The target was MreC, a bacterial cell shape-determining protein, here from the Microgenomates group and possibly a single domain of it. Its site was a patch of strands and loops where charged side chains lay among hydrophobic ones, and the binder was a nanobody.

Target sequence: MKIDLGGSEGVEIGMNLVSENIYVGRVVLVNDRESLVQLPTDPNSRMPVVVKQPGSTGFQARGLLIGKFGGQLVLERVLQEEEIRQGDLVVTSGEEGYLPDLVIGQIKEVVKGTAEIYQQAAVSPLIDYSSLRFVFLVMP

Starting nanobody: EVQLVESGGGLVQAGESLRLSCAASGSDIRIYDAGWYRQPPGKQREGVAAIDDLGMPGYAESVKGRFAISKANAKNTVYLQMNSLRPEDTAVYYCKVTVGLTDYWGQGTQVTVSS

Computed backbone of the complex, before any changes:
């Protein structure tokens, strides 16, 4: 996703874009008057996340959120013993330069393997990234 | 950047125990998760145990109740305690550590369990 803000406006690589409490994307390239933003659905996106029950103050699981071709999100690297359920929130963990506690999506379907140490889940984004009108760039 | 040193493998009899160690060295180590994988003779590598940054462990069904993964944060070291070893546990054991979003693998250490 391209934005019409760049280094001339103070944009830096790694800055988060948000809409209220929703994570939108992260700046990955900065030119003078434009920048590229990596969305969670980007096939090259890997993000450290946590899983929370709606309304909870804590989290019950950790994982990596992976973008897939076709705009899909997959939660991977969740330990088999950690509890995740359909409808749970997928939230930024605050690791690796991400702002904490920004919602990305909800678990749509959990996939468990009996011989695996990890489980996976399909995740539905909370927002339609193609319909965004306003986002905030969070300055450090 | 990150280097892993595995130790603790060897030859033991069925029913005995071994403790594997995996020491991570390098600048500014922050472990996202760590784990142990094994490759039995003539088979594909399989997951054995993993532990996350919060200390939550996970195990393959075949080792639950017999193996225990732990970590010592002050030493950047991950351990696998292997109790009640069986001949089917014979494999090369590999440590994997994820620092940031990058996976690092150890060289492997041989564990051989004779009946």
């Amino acid at each position: 996703m391209k934005i019409d803000l760049g280094g001339s406006e103070g944009v830096e690589i790694g800055m988060n874009l948000v809409s209220e409490n929703i994570y939108v994307g992260r700046v990955v390239l900065v030119n003078d008057r434009e920048s590229l933003v990596q969305l969670p659905t980007d096939p090259n996106s890997r993000m450290p996340v946590v899983v929370k029950q709606p309304g909870s103050t804590g989290f019950q699981a950790r994982g990596l959120l992976i973008g897939k071709f076709g705009g899909q999100l997959v939660l991977e690297r969740v330990l088999q013993e950690e509890e995740i359920r359909q409808g749970d929130l997928v939230v930024t963990s605050g690791e690796e330069g991400y702002l904490p506690d920004l919602v990305i999506g909800q678990i749509k379907e959990v996939v468990k393997g009996t011989a695996e140490i990890y489980q996976q889940a399909a995740v539905s984004p909370l927002i339609d990234y193609s319909s965004l009108r306003f986002v905030f760039l969070v300055m450090p | 950047e990150v280097q892993l040193v595995e130790s603790g493998g060897g030859l033991v009899q069925a029913g005995e125990s071994l403790r594997l160690s995996c020491a991570a060295s390098g600048s500014d180590i922050r472990i996202y998760d760590a784990g142990w994988y094994r490759q039995p003779p003539g088979k594909q590598r399989e997951g054995v145990a993993a532990i996350d940054d919060l200390g939550m462990p996970g195990y393959a069904e075949s080792v639950k109740g017999r193996f225990a993964i732990s970590k010592a944060n002050a030493k950047n070291t991950v351990y696998l305690q292997m109790n009640s070893l069986r001949p089917e546990d014979t494999a090369v054991y590999y440590c994997k550590v994820t620092v940031g979003l990058t996976d690092y693998w150890g060289q492997g250490t041989q564990v051989t369990v004779s009946s």

All structures were computed, and changes in binding reflected how a structure prediction model rated each variant's interface, not any measurement. Numbering ran sequentially along each chain, without an antibody scheme. Each round made substitutions in the running best, initially the starting nanobody.

## Round 1: positions 32 and 59

Tyr32Leu in CDR1 with Tyr59Asn in CDR2 was computed to be unfavorable. Tyr32 had rested against target Arg62, Leu64 and Glu95 and hydrogen-bonded to the backbone of target Gly63, while Tyr59's backbone had bonded to target Glu81. The variant could not be placed reliably, and the two effects could not be separated.

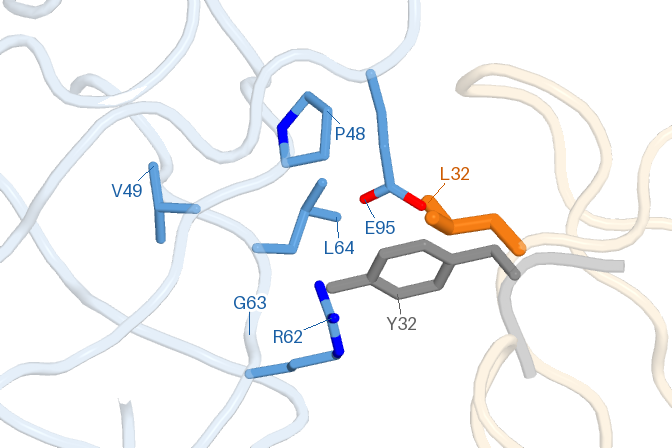
Tyr32Leu is shown near target Arg62, Gly63, Leu64 and Glu95, with the old side chain gray, the new one orange and target residues blue. Each close-up shows one of several predicted models, with close polar atoms joined by dashes; only those that persist from model to model count as bonds in the text.

## Round 2: positions 53, 56 and 103

Asp53Tyr and Met56Trp in CDR2, with Asp103Gln in CDR3, scored below the running best. Asp53 and Asp103 had formed salt bridges with target Arg62 and Arg77, respectively, and Met56 had lain against target Leu79 and Glu82. Losing both bridges was a plausible cost, though no dependable pose emerged.

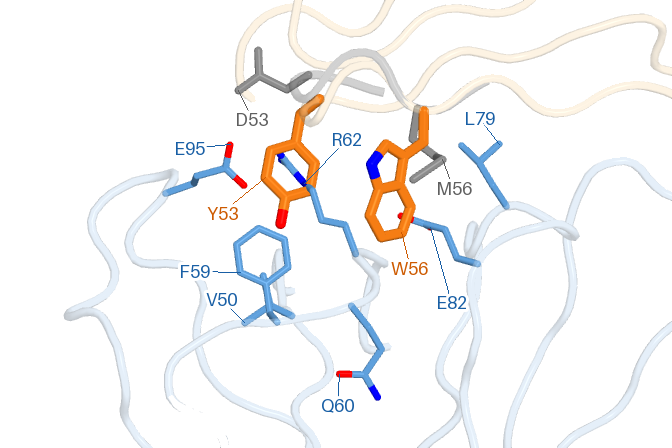
Asp53Tyr and Met56Trp are overlaid on the earlier pose near target Arg62, Leu79 and Glu82.

## Round 3: positions 32, 98 and 103

Tyr32Glu, Thr98Asp and Asp103Tyr reduced predicted binding. They removed the CDR1 tyrosine ring and replaced two CDR3 partners of target Arg77, the hydrogen-bonding Thr98 and the salt-bridging Asp103. The variant's placement was too uncertain to reveal any new contacts.

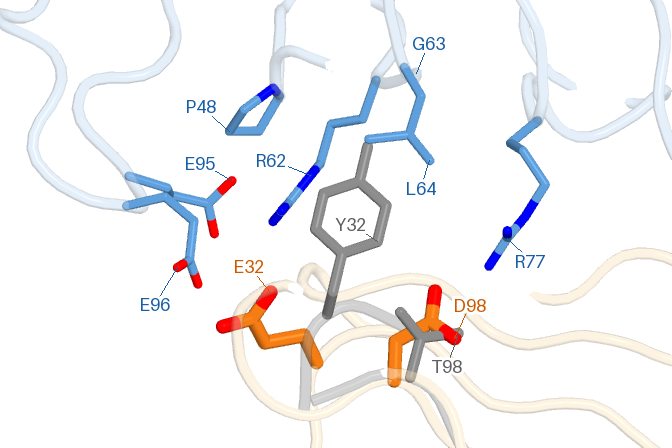
Tyr32Glu and Thr98Asp are overlaid on the earlier pose near target Arg62, Arg77 and Glu95.

## Round 4: positions 54, 58 and 98

The calculation disfavored Leu54Asp and Gly58His in CDR2 combined with Thr98Asp. Leu54 had packed against target Phe59 and Arg62, and Gly58 had grazed target Leu79 and Glu81. Lost hydrophobic contact, crowding or the change beside target Arg77 could each have contributed, but no reliable pose distinguished them.

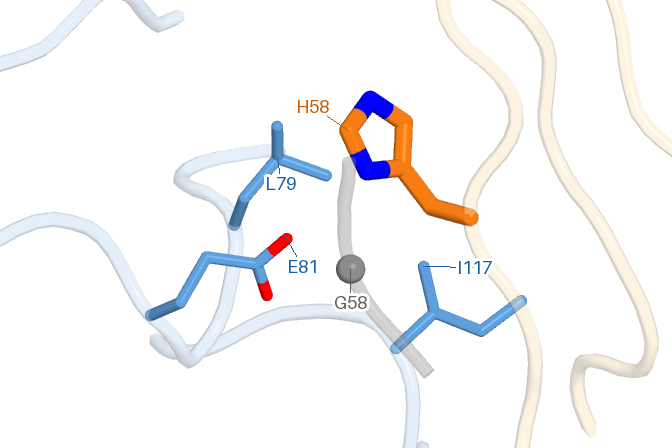
Gly58His is shown with target Leu79, Glu81 and Ile117.

## Round 5: position 103

Asp103Ala alone scored below the running best. Alanine could not keep the salt bridge to target Arg77, and the binding pose became uncertain, suggesting that this charge pair helped anchor CDR3.

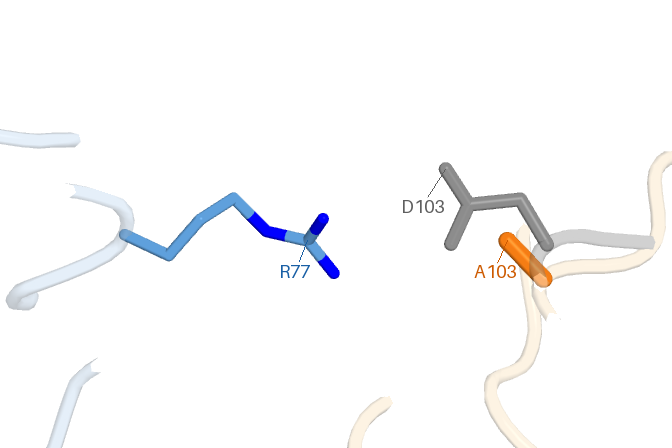
Asp103Ala is overlaid on the earlier pose beside target Arg77.

## Round 6: position 56

Predicted binding was reduced by Met56Glu. Methionine had leaned on target Leu79 and Glu82, so the replacement probably put a negative charge beside a hydrophobic residue and another acid. There was no trustworthy pose to confirm this.

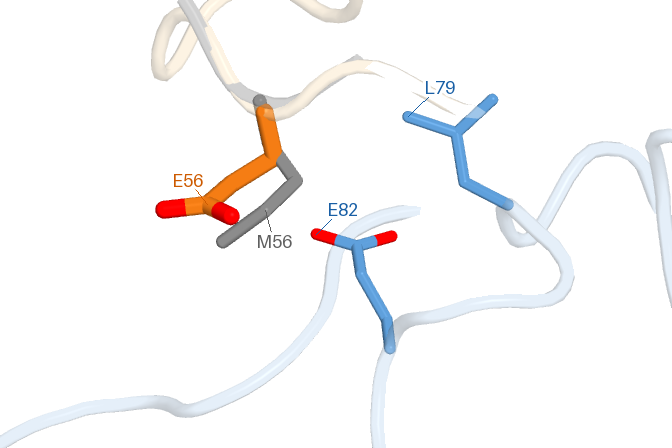
Met56Glu is overlaid on the earlier pose near target Leu79 and Glu82.

## Round 7: position 32

Tyr32Ala was computed to be unfavorable. The model found no settled pose, perhaps because a methyl group was too small to replace the ring's packing against target Arg62, Leu64 and Glu95.

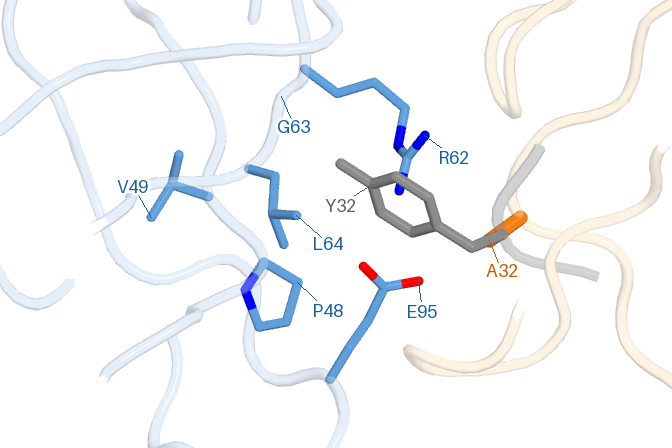
Tyr32Ala is shown with target Arg62, Gly63, Leu64 and Glu95.

## Round 8: position 32

Tyr32Asp was disfavored, leaving the starting nanobody as the running best. Aspartate offered little packing surface and would likely have been repelled by target Glu95, although the pose was again uncertain.

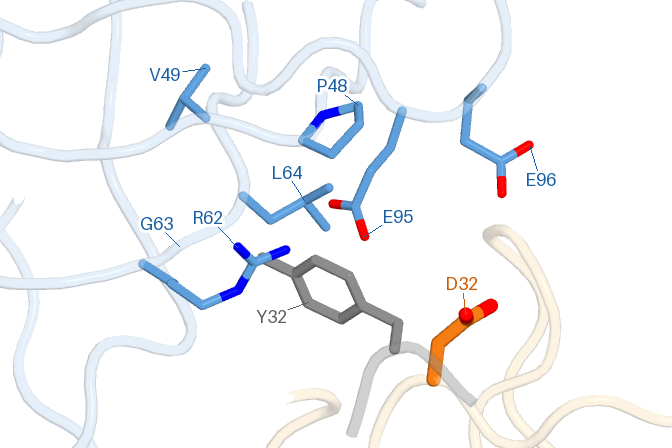
Tyr32Asp is shown with target Arg62, Leu64, Glu95 and Glu96.

## Round 9: position 96

Lys96Trp in CDR3 scored far above the running best and was carried forward. Lysine had held a positive charge near target Arg77, whereas tryptophan packed against both that arginine and target Tyr118. The gain probably came from exchanging repulsion for a broad aromatic face, which suits the flat groups of arginine and tyrosine.

Elsewhere, binder Leu101 gained contact with target Pro48 and Glu96, and binder Asp103 added a salt bridge to target Arg46. Binder Met56 lost its packing against target Glu82.

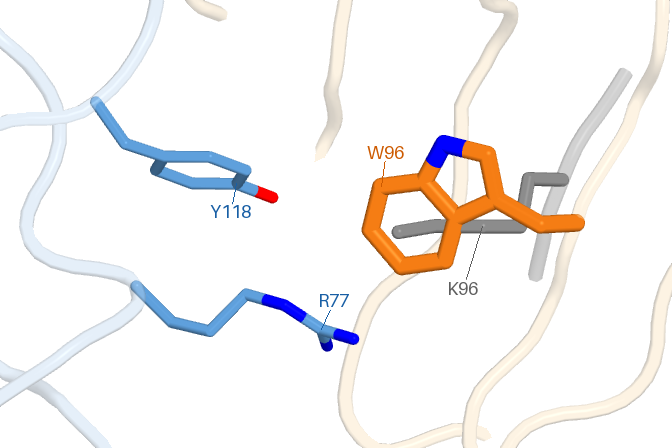
Lys96Trp is shown with target Arg77 and Tyr118.

## Round 10: positions 32, 58 and 96

Tyr32Val, Gly58Ala and Trp96Glu greatly reduced predicted binding. The tyrosine's packing, which now included target Pro48, was removed along with the tryptophan's, and no reliable pose remained. An acid at position 96 might have complemented target Arg77, but it did not rescue this combination.

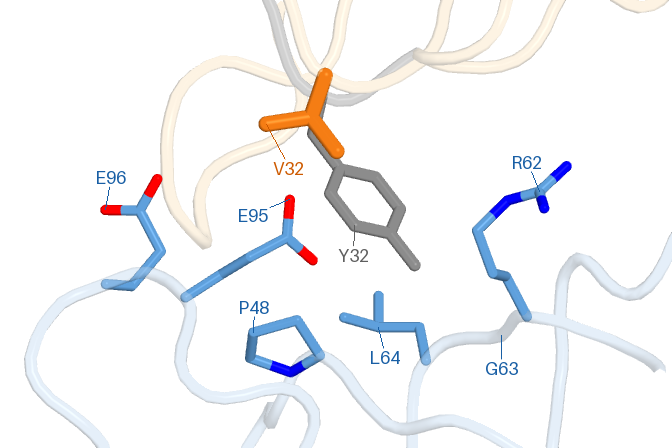
Tyr32Val is shown with target Pro48, Arg62, Leu64 and Glu95.

## Round 11: position 58

Gly58Tyr was strongly disfavored. Glycine had only brushed target Leu79, Glu81 and Ile117, and the variant could not be positioned with confidence. The ring may have lacked room, or the binder's backbone may have needed glycine's flexibility.

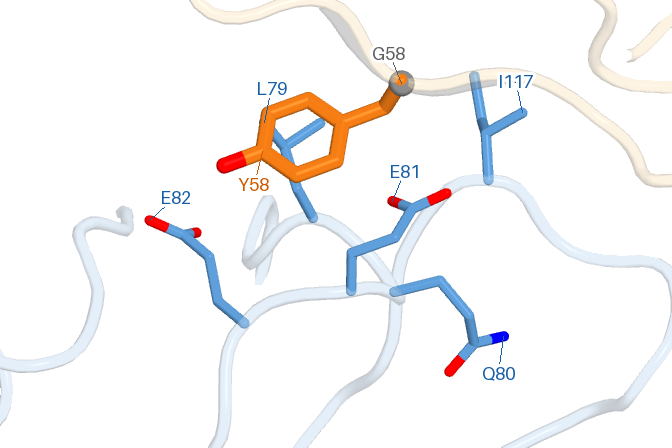
Gly58Tyr is overlaid on the earlier pose near target Leu79, Glu81 and Ile117.

## Round 12: positions 56 and 100

Met56Lys with Gly100Lys in CDR3 improved predicted binding, and both were kept. Where methionine had only skimmed target Leu79, Lys56 packed against target Leu79 and Glu82 and formed a salt bridge with the latter. Position 100 stayed in marginal contact with target Glu96, while binder Asp33 lost its hydrogen bond to target Tyr118. The new bridge was a plausible explanation, but neither substitution was tested alone.

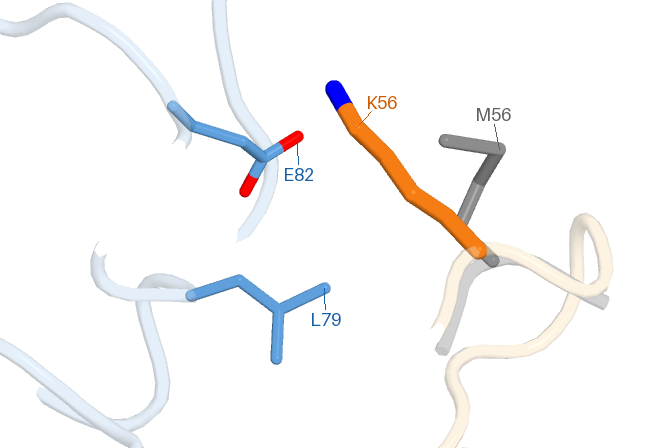
Met56Lys is shown with target Leu79 and Glu82.

## Round 13: positions 52, 56 and 57

Asp52Leu, Lys56Arg and Pro57Asn, all in CDR2, scored far below the running best. Leu52 replaced an acid near target Glu82 and packed against target Leu79. Arg56 kept the salt bridge but shifted its packing to target Arg62, and position 57 still grazed target Leu79 and Glu81. These contacts did not explain the large drop.

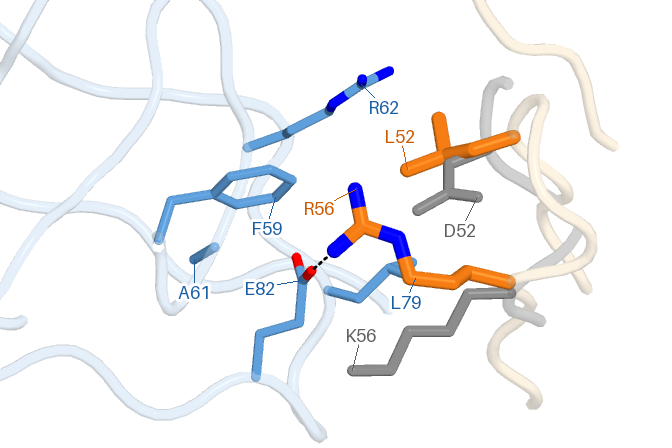
Lys56Arg and Asp52Leu are shown with target Arg62, Leu79 and Glu82.

## Round 14: positions 54, 56 and 96

Leu54Glu, Lys56Glu and Trp96Lys were computed to be highly unfavorable together. Position 54 still lay against target Arg62, but position 56 lost its bridge to target Glu82 and most of its contact with target Leu79. Lys96 gave up the aromatic packing and returned a positive charge to the vicinity of target Arg77. The losses at both 56 and 96 probably contributed.

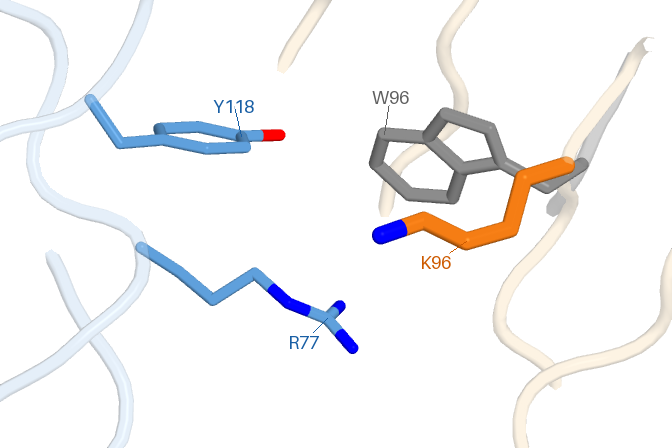
Trp96Lys is shown with target Arg77 and Tyr118.

## Round 15: positions 57 and 101

Predicted binding was sharply reduced by Pro57Ala with Leu101Asp. Position 57 remained peripheral. In CDR3, Asp101 kept a backbone hydrogen bond to target Arg46 and gained a salt bridge to target Arg26, but lost leucine's packing against target Pro48 and Glu96. Binder Asp33 also lost its bridge to target Arg77. The new charge pair apparently could not offset these losses, though removing proline's rigidity may also have mattered.

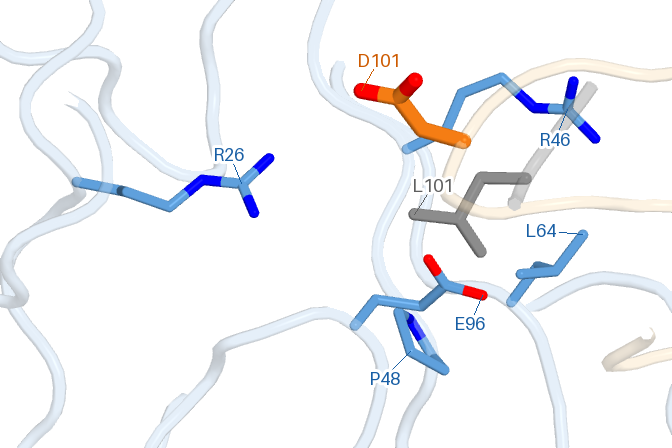
Leu101Asp is shown with target Arg26, Arg46, Pro48 and Glu96.

## Round 16: position 28

Asp28Asn in CDR1 left predicted binding essentially unchanged and was not kept. Neither side chain made a persistent contact with the target, consistent with the charge mattering little there.

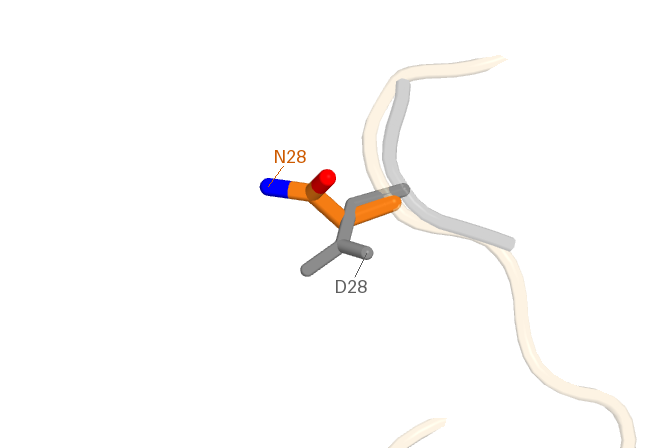
Asp28Asn is shown with no target residue close enough to draw.

## Round 17: positions 32, 53 and 55

Tyr32Leu with Asp53Val and Gly55Asp in CDR2 was favored by the calculation, and all three were kept. Leu32 retained contact with target Glu95 but not with target Pro48 or Leu64. Val53 replaced an acid near target Glu95 and packed against target Arg62, while position 55 made no lasting contact before or after.

Relieved repulsion and new packing may have outweighed the lost ring, but no substitution was isolated. Tyr32Leu had also been part of the disfavored pair in round 1, a reminder that a combination's outcome need not apply to each member.

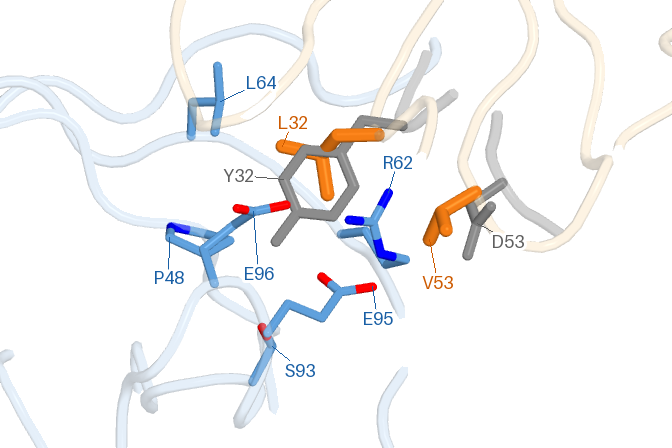
Tyr32Leu and Asp53Val are shown with target Pro48, Arg62, Leu64 and Glu95.

## The final design

The overall best carried Tyr32Leu, Asp53Val, Gly55Asp, Met56Lys, Lys96Trp and Gly100Lys. It scored far above the starting nanobody, and its interface was predicted with confidence.

Final nanobody: EVQLVESGGGLVQAGESLRLSCAASGSDIRILDAGWYRQPPGKQREGVAAIDVLDKPGYAESVKGRFAISKANAKNTVYLQMNSLRPEDTAVYYCWVTVKLTDYWGQGTQVTVSS

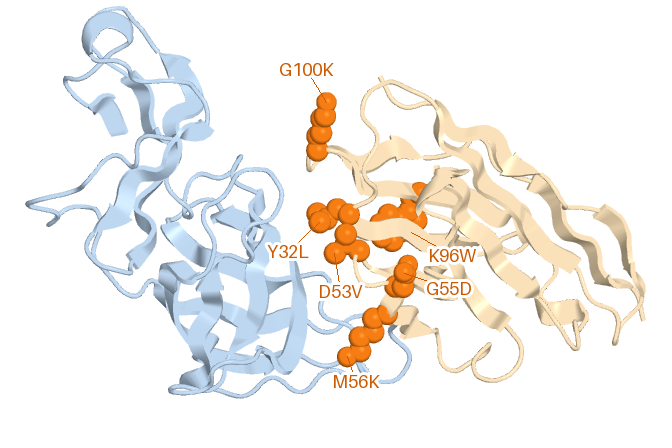
The final complex is shown with the target pale blue, the binder pale orange and side chains that differ from the start as orange spheres.

## What the predictions favored

The clearest preference was for tryptophan at binder position 96, lying against target Arg77 and Tyr118. Around it, the favored design met the target's arginines with polar partners: binder Asp103 bridged to Arg46 and Arg77, binder Asp33 to Arg62 and Arg77, and binder Asp52 to Arg62, while binder Thr98 hydrogen-bonded to Arg77. Of these partners, only Asp103 was tested alone.

On the evidence of combined substitutions, the predictions also favored lysine at binder position 56 facing target Glu82, along with hydrophobic side chains at 53 and 54 against target Arg62, at 101 against target Pro48, and at 32, where tyrosine or leucine served depending on context. They disfavored alanine or aspartate at 32, glutamate at 56, tyrosine in place of Gly58, lysine at 96 and loss of the acid at 103.